The target was a DUF3291 domain-containing protein from an unclassified Erythrobacter.

Target sequence: MVYTVLTALKLRSPGHAPRFWWHTLRSLSQARKVPGNLSVAVNRLGDHYCTITTWENAGAMRAFAYRGAHKRAIRAFPRIATGYIHSYEGEPVSWDALMEIVTAKGRAYD

Starting nanobody, numbered sequentially along the chain: QVQLVESGGGLVQVGGSLRLSCVVSGSISGRYYMGWYRQAPGKRREMVADITPSGKTNYAGSVKGRFTISRDNAKKTSYLQMNNVKPEDTGVYYCRLLDGRDYWGQGTQVTVSS

Modelled complex:
Amino acid sequence: MVYTVLTALKLRSPGHAPRFWWHTLRSLSQARKVPGNLSVAVNRLGDHYCTITTWENAGAMRAFAYRGAHKRAIRAFPRIATGYIHSYEGEPVSWDALMEIVTAKGRAYD
Amino acid sequence: QVQLVESGGGLVQVGGSLRLSCVVSGSISGRYYMGWYRQAPGKRREMVADITPSGKTNYAGSVKGRFTISRDNAKKTSYLQMNNVKPEDTGVYYCRLLDGRDYWGQGTQVTVSS
């Protein structure tokens, strides 16, 4: 029973890149260390920075999401990026399918 | 409840063709992702082809140009046309549907013989 989270984020402007990457690198490092994380994969798809993370369950994902570096990233990202997030119980999808799934089913960051 | 039933598997000679079908029963919400995956003995299950909610198709590099995925939304059916099959295409082929919930079929065996 894998829990999957798909994200796709686009910078609001190039000037936000240093802050975006500082938060992103710290959040990825945190995710890989949290009990219940199964995988962390990243890729750039056009102008979107995308992630696929898998977790033992939704609880493990939430414990990661609202702590430490990722909690700080959640507070900062709305001002520096836009995009989509989608989570579900099930296996990940291919990178080629990610953008269409998050835009069709996901929650927007406006 | 949603069920996916694959059919069309079997024995096929190298260079031959085979068409797999996946019929979906039950209620599906909204537009949905469909995919075909395969698993050879002793290997991990891998994506072969998929169709996104908007209808865009994607293929694994090993099958691009030989396999074609399609779907008939009225019949709630997905097809995988396998042409010019190779020994490495042997495995169990699984249909997948993702509409916010992740559904898998039980699989159909494809065996490529020389």
């Amino acid at each position: 029973m894998v829990y999957t989270v798909l994200t796709a984020l686009k910078l609001r402007s190039p000037g936000h890149a240093p802050r975006f990457w500082w938060h992103t690198l710290r959040s990825l490092s945190q995710a890989r260390k949290v009990p219940g994380n199964l995988s962390v994969a990243v890729n750039r798809l056009g102008d979107h920075y995308c992630t696929i993370t898998t977790w033992e369950n939704a609880g493990a994902m939430r414990a990661f999401a609202y702590r430490g570096a990722h909690k700080r990233a959640i507070r900062a990202f709305p001002r520096i990026a836009t995009g989509y997030i989608h989570s579900y119980e099930g296996e990940p999808v291919s990178w080629d399918a990610l953008m269409e799934i998050v835009t069709a089913k996901g929650r927007a960051y406006d | 409840q949603v069920q996916l039933v694959e059919s069309g598997g079997g024995l096929v000679q190298v260079g031959g063709s085979l068409r797999l079908s996946c019929v979906v029963s039950g209620s599906i919400s909204g537009r949905y992702y469909m995919g075909w995956y395969r698993q050879a003995p002793g290997k991990r299950r891998e994506m072969v082809a998929d169709i996104t909610p908007s209808g865009k198709t994607n293929y694994a590099g090993s099958v691009k140009g030989r396999f074609t995925i399609s779907r008939d939304n009225a019949k709630k059916t997905s097809y995988l046309q396998m042409n010019n099959v190779k020994p490495e295409d042997t495995g169990v082929y699984y249909c997948r549907l993702l509409d916010g919930r992740d559904y898998w079929g039980q699989g159909t065996q494809v065996t490529v013989s020389s």

None of these binders was made or tested; all structures and binding effects are predictions.

## Trial 1: Y33F

Y33F, in the binder's CDR1, was expected to hurt binding. The tyrosine had rested against A97 and I101 on a target helix, and with phenylalanine the binder could not be placed reliably. That suggested a role for the hydroxyl, although no hydrogen bond to the target explained it.

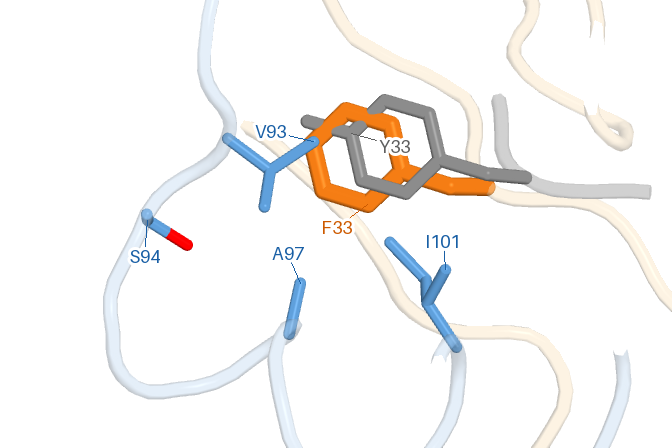
Y33F beside target V93, S94, A97 and I101, with the old side chain in gray, the new one in orange and target residues in blue. Here and below, any dashes link polar atoms that lie close in one sampled model; a bond that most other predictions lack is treated as absent in the text.

## Trial 2: Y33W

With Y33W, predicted affinity decreased sharply from the starting design. No dependable binding geometry emerged, perhaps because the larger ring fitted poorly against target A97 and I101.

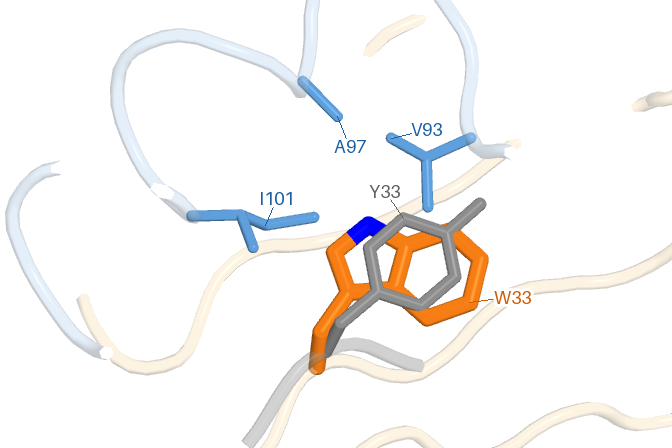
Y33W laid onto the earlier pose, with target V93, A97 and I101.

## Trial 3: L98A

L98A, in CDR3, was strongly disfavored by the calculation. Leucine had leaned on target Y88, whereas the alanine variant found no convincing position. A methyl group was probably too short to preserve that hydrophobic contact. The starting design remained the running best.

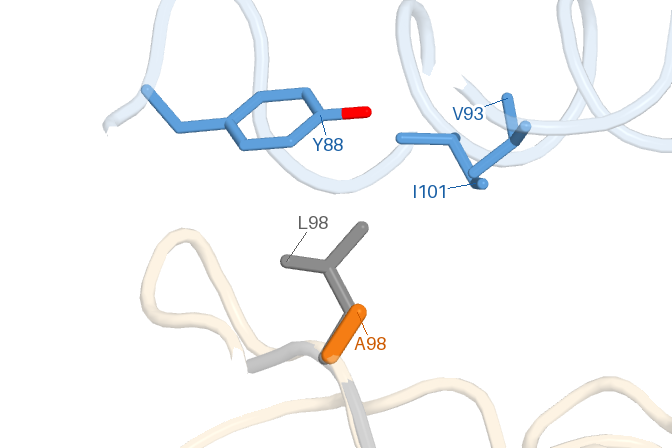
L98A laid onto the earlier pose, with target Y88, V93 and I101.

## Trial 4: P53Y

The CDR2 mutation P53Y was expected to give a much stronger binder. Proline had touched target A104; tyrosine instead hydrogen-bonded through its backbone to target E100, as did the neighboring S54. Proline lacks an amide hydrogen, so replacing it plausibly let the loop offer more donors to this carboxylate.

Elsewhere, binder K56 met target D96, and the backbone of binder D99 gained a bond to target K105 while that of R31 lost one. This design became the running best.

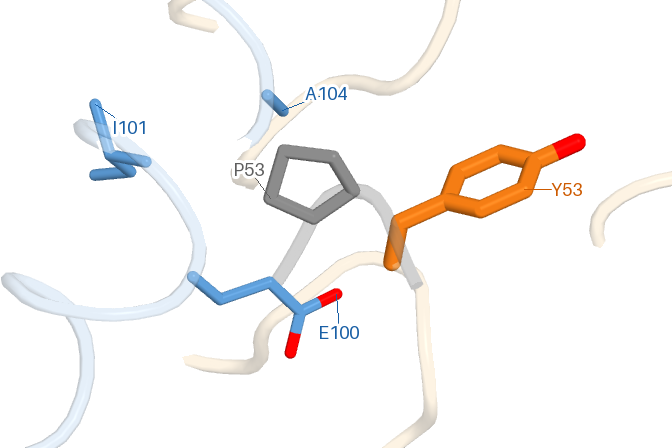
P53Y with target E100, I101 and A104.

## Trial 5: D102S

D102S, in CDR3, was computed to be highly unfavorable. Aspartate had lain against target G90 and hydrogen-bonded to the backbone of E91. With serine the complex was uncertain, possibly because the shorter side chain could not reach that target loop.

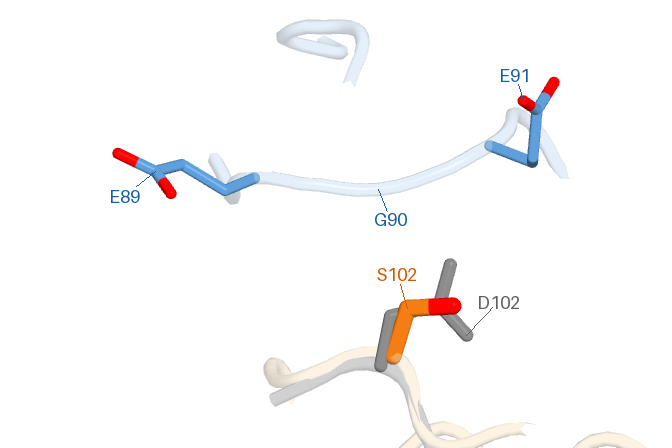
D102S overlaid on the earlier pose, with target E89, G90 and E91.

## Trial 6: Y33K

Y33K was expected to be a far weaker binder. In the running best, the tyrosine covered target V93, A97 and I101. A flexible, charged lysine was presumably a poor match for this nonpolar patch, and its placement was unresolved.

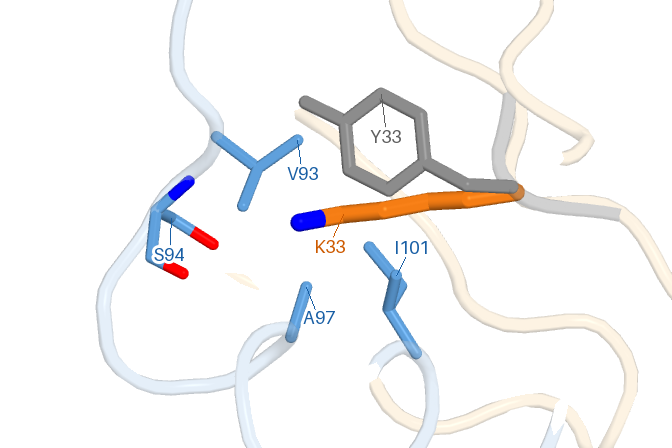
Y33K overlaid on the earlier pose, with target V93, S94, A97 and I101.

## Trial 7: Y33N

The calculation heavily disfavored Y33N. No trustworthy arrangement replaced the tyrosine's contacts, and the small, polar asparagine likely left much of the same patch uncovered.

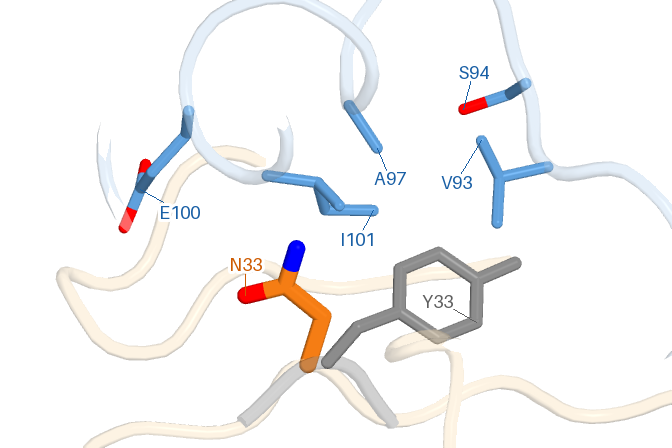
Y33N overlaid on the earlier pose, with target V93, S94, A97, E100 and I101.

## Trial 8: Y53S

Predicted affinity decreased steeply with Y53S. The binder no longer settled into a clear position, even though serine could in principle make the same backbone bond to target E100. Removing proline therefore seemed to be only part of the earlier gain.

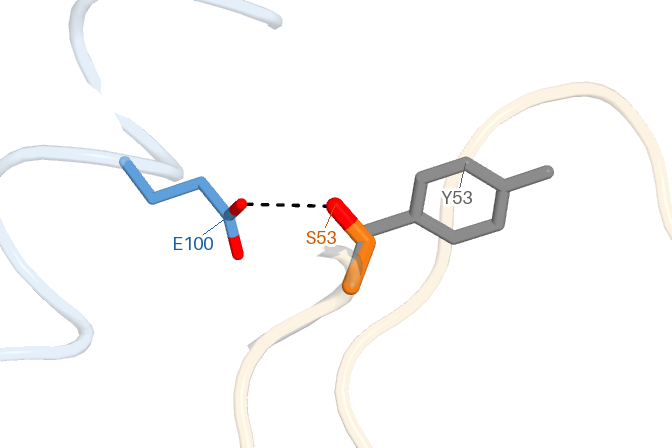
Y53S with target E100.

## Trial 9: Y53R

Y53R was expected to hurt considerably. Arginine only grazed target E100, without the backbone bond. Binder Y32 gained contacts with target A104 and K105, and binder D99 formed a salt bridge to K105, but the backbones of S29 and D99 lost their bonds to that lysine. Tyrosine may have held CDR2 in a shape that serine and arginine did not, and it stayed.

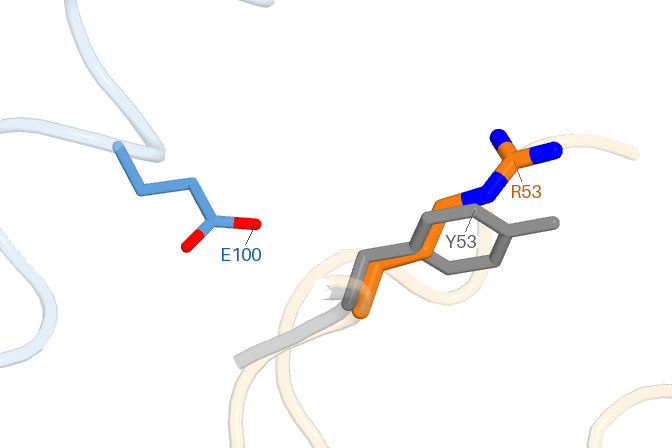
Y53R with target E100.

## Trial 10: S29Q/Y33S

Together, the CDR1 mutations S29Q/Y33S were computed to be very unfavorable. Binder S29 had made a backbone bond to target K105, and Y33 had covered the nonpolar patch; the variant's contacts could not be established. Losing the ring was a plausible cause, given the other substitutions there, but the two effects were not separated.

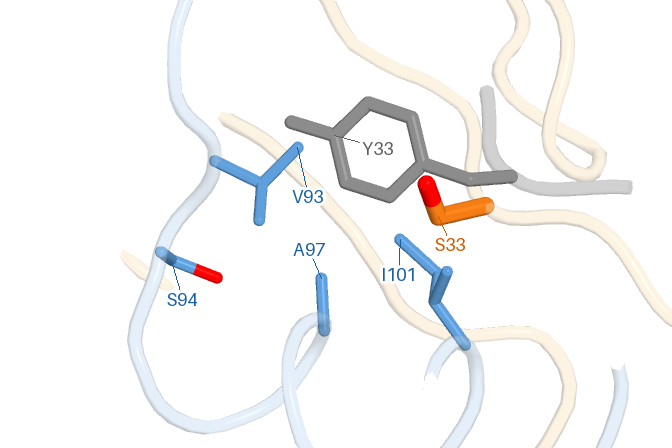
Y33S with target V93, S94, A97 and I101.

## Trial 11: G100D

With G100D, in CDR3, predicted affinity increased. Glycine had only brushed target H86, Y88 and K105, whereas aspartate formed a salt bridge with K105. Binder D99 formed one too, while the backbone bonds from S29 and D99 to that lysine disappeared.

Binder R31 also paired with target E100, and binder D50 added a bond to the backbone of target S94. Better charge matching probably outweighed the losses, and the running best now carried P53Y/G100D.

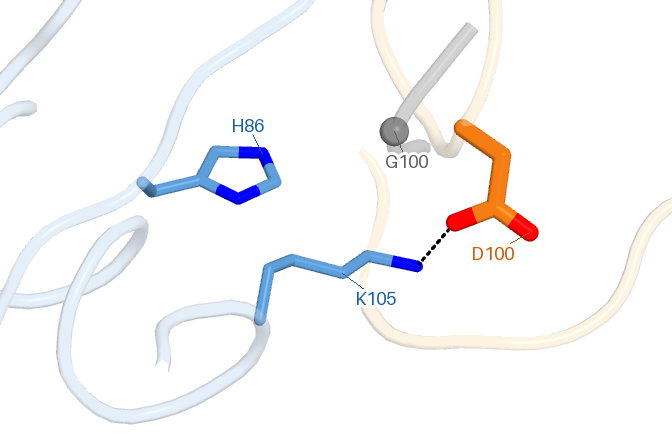
G100D with target H86 and K105.

## Trial 12: K56R

K56R, in CDR2, left predicted affinity essentially unchanged. Lysine had rested against target D96, and arginine hydrogen-bonded to that residue's backbone instead. The exchange appeared roughly even, and lysine was retained.

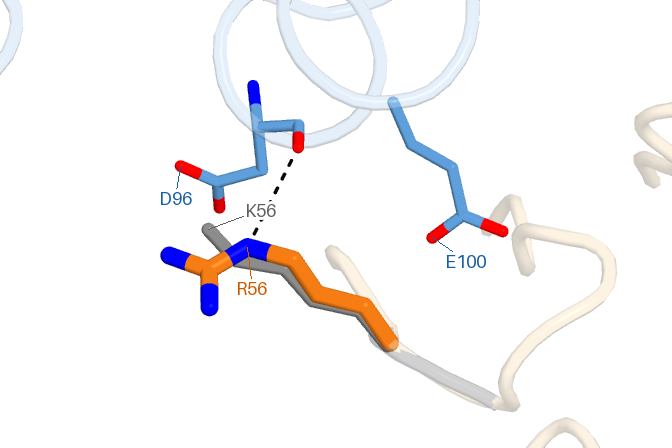
K56R with target D96 and E100.

## Trial 13: N58S/R101I

N58S/R101I, spanning CDR2 and CDR3, was favored by the calculation. Asparagine had contacted target S94 and D96; the smaller serine kept only D96, while the binder's framework residue M47 now met S94. Neither arginine nor isoleucine at binder position 101 touched the target consistently. The contacts did not clearly explain the gain, and neither mutation could be credited alone. Both joined the running best.

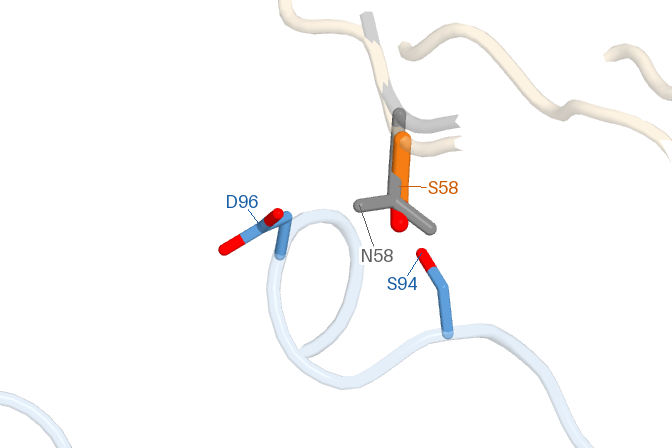
N58S with target S94 and D96.

## Trial 14: Y33W

On this background, Y33W was expected to make a much weaker binder. Tryptophan covered target V93, A97 and I101 as tyrosine had, and binder S58 gained a hydrogen bond to target D96. However, binder R31 lost its salt bridge to target E100, M47 lost contact with target S94, and D50 lost its bond to the S94 backbone. The bulkier ring seemed to fit at its neighbors' expense.

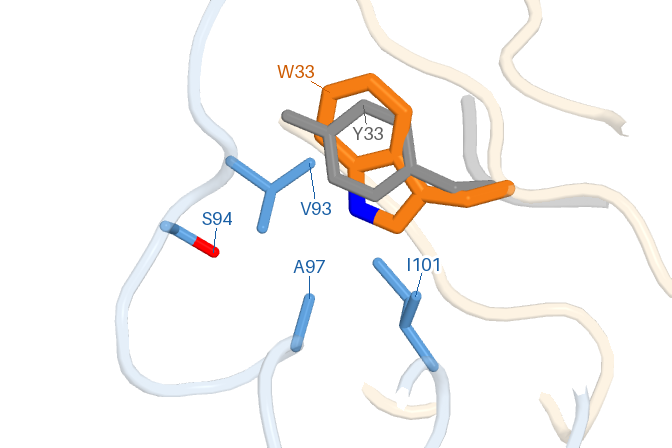
Y33W with target V93, S94, A97 and I101.

## Trial 15: K56N

K56N was computed to be about neutral. Like arginine, asparagine traded lysine's contact with target D96 for a hydrogen bond to its backbone, suggesting that a positive charge mattered little here. The running best stood.

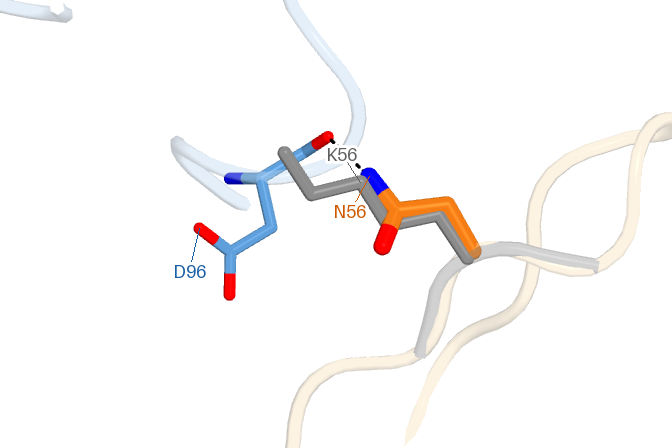
K56N with target D96.

## Trial 16: R96W

R96W, in CDR3, brought a large decrease in predicted affinity. Arginine had lain along target E91 and hydrogen-bonded to the backbones of E91 and P92. Tryptophan, with less capacity to donate such bonds, merely skimmed E91 and V93.

The binder gained backbone bonds from R31 to target K105 and from D102 to target E89. But its M47, Y53 and D100 lost their respective links to target S94, E100 and K105, suggesting a shift across the interface. Arginine was kept.

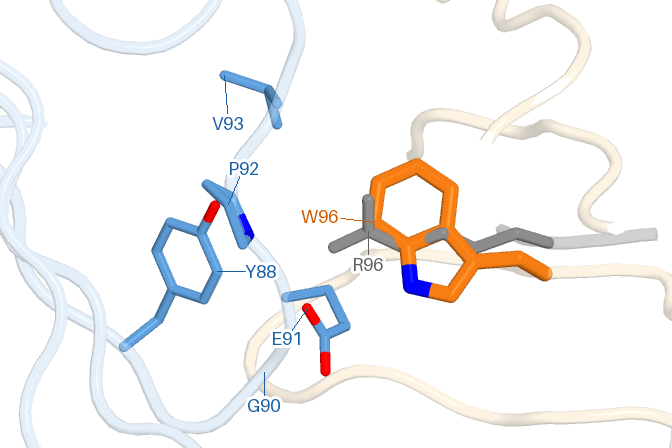
R96W with target Y88, G90, E91, P92 and V93.

## The final design

The overall best carried P53Y/N58S/G100D/R101I. It was expected to be a far stronger binder than the starting design, and its interface was predicted with confidence.

Final sequence: QVQLVESGGGLVQVGGSLRLSCVVSGSISGRYYMGWYRQAPGKRREMVADITYSGKTSYAGSVKGRFTISRDNAKKTSYLQMNNVKPEDTGVYYCRLLDDIDYWGQGTQVTVSS

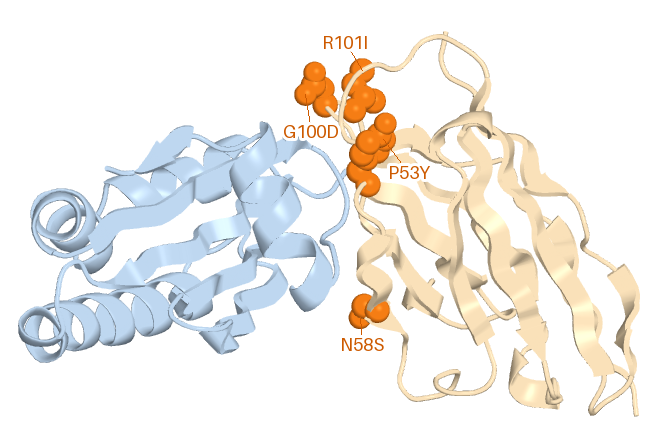
The whole final complex, with the target in pale blue, the binder in pale orange and side chains that differ from the start as orange spheres.

Against this target, the predictions favored tyrosine at binder position 33, over target V93, A97 and I101, and leucine at 98, against target Y88. They also favored tyrosine at 53, in a loop where T52, Y53 and S54 hydrogen-bonded to target E100. Arginine at binder position 96 and aspartate at 102 held the backbone of the target loop around E91, while aspartates at 99 and 100 paired with target K105. Serine at 58 and isoleucine at 101 were supported as a pair, and position 56 tolerated lysine, arginine or asparagine.

The calculations argued against replacing the binder's Y33, even with another aromatic residue, shortening L98 or D102, exchanging Y53 for serine or arginine, and putting tryptophan in place of R96.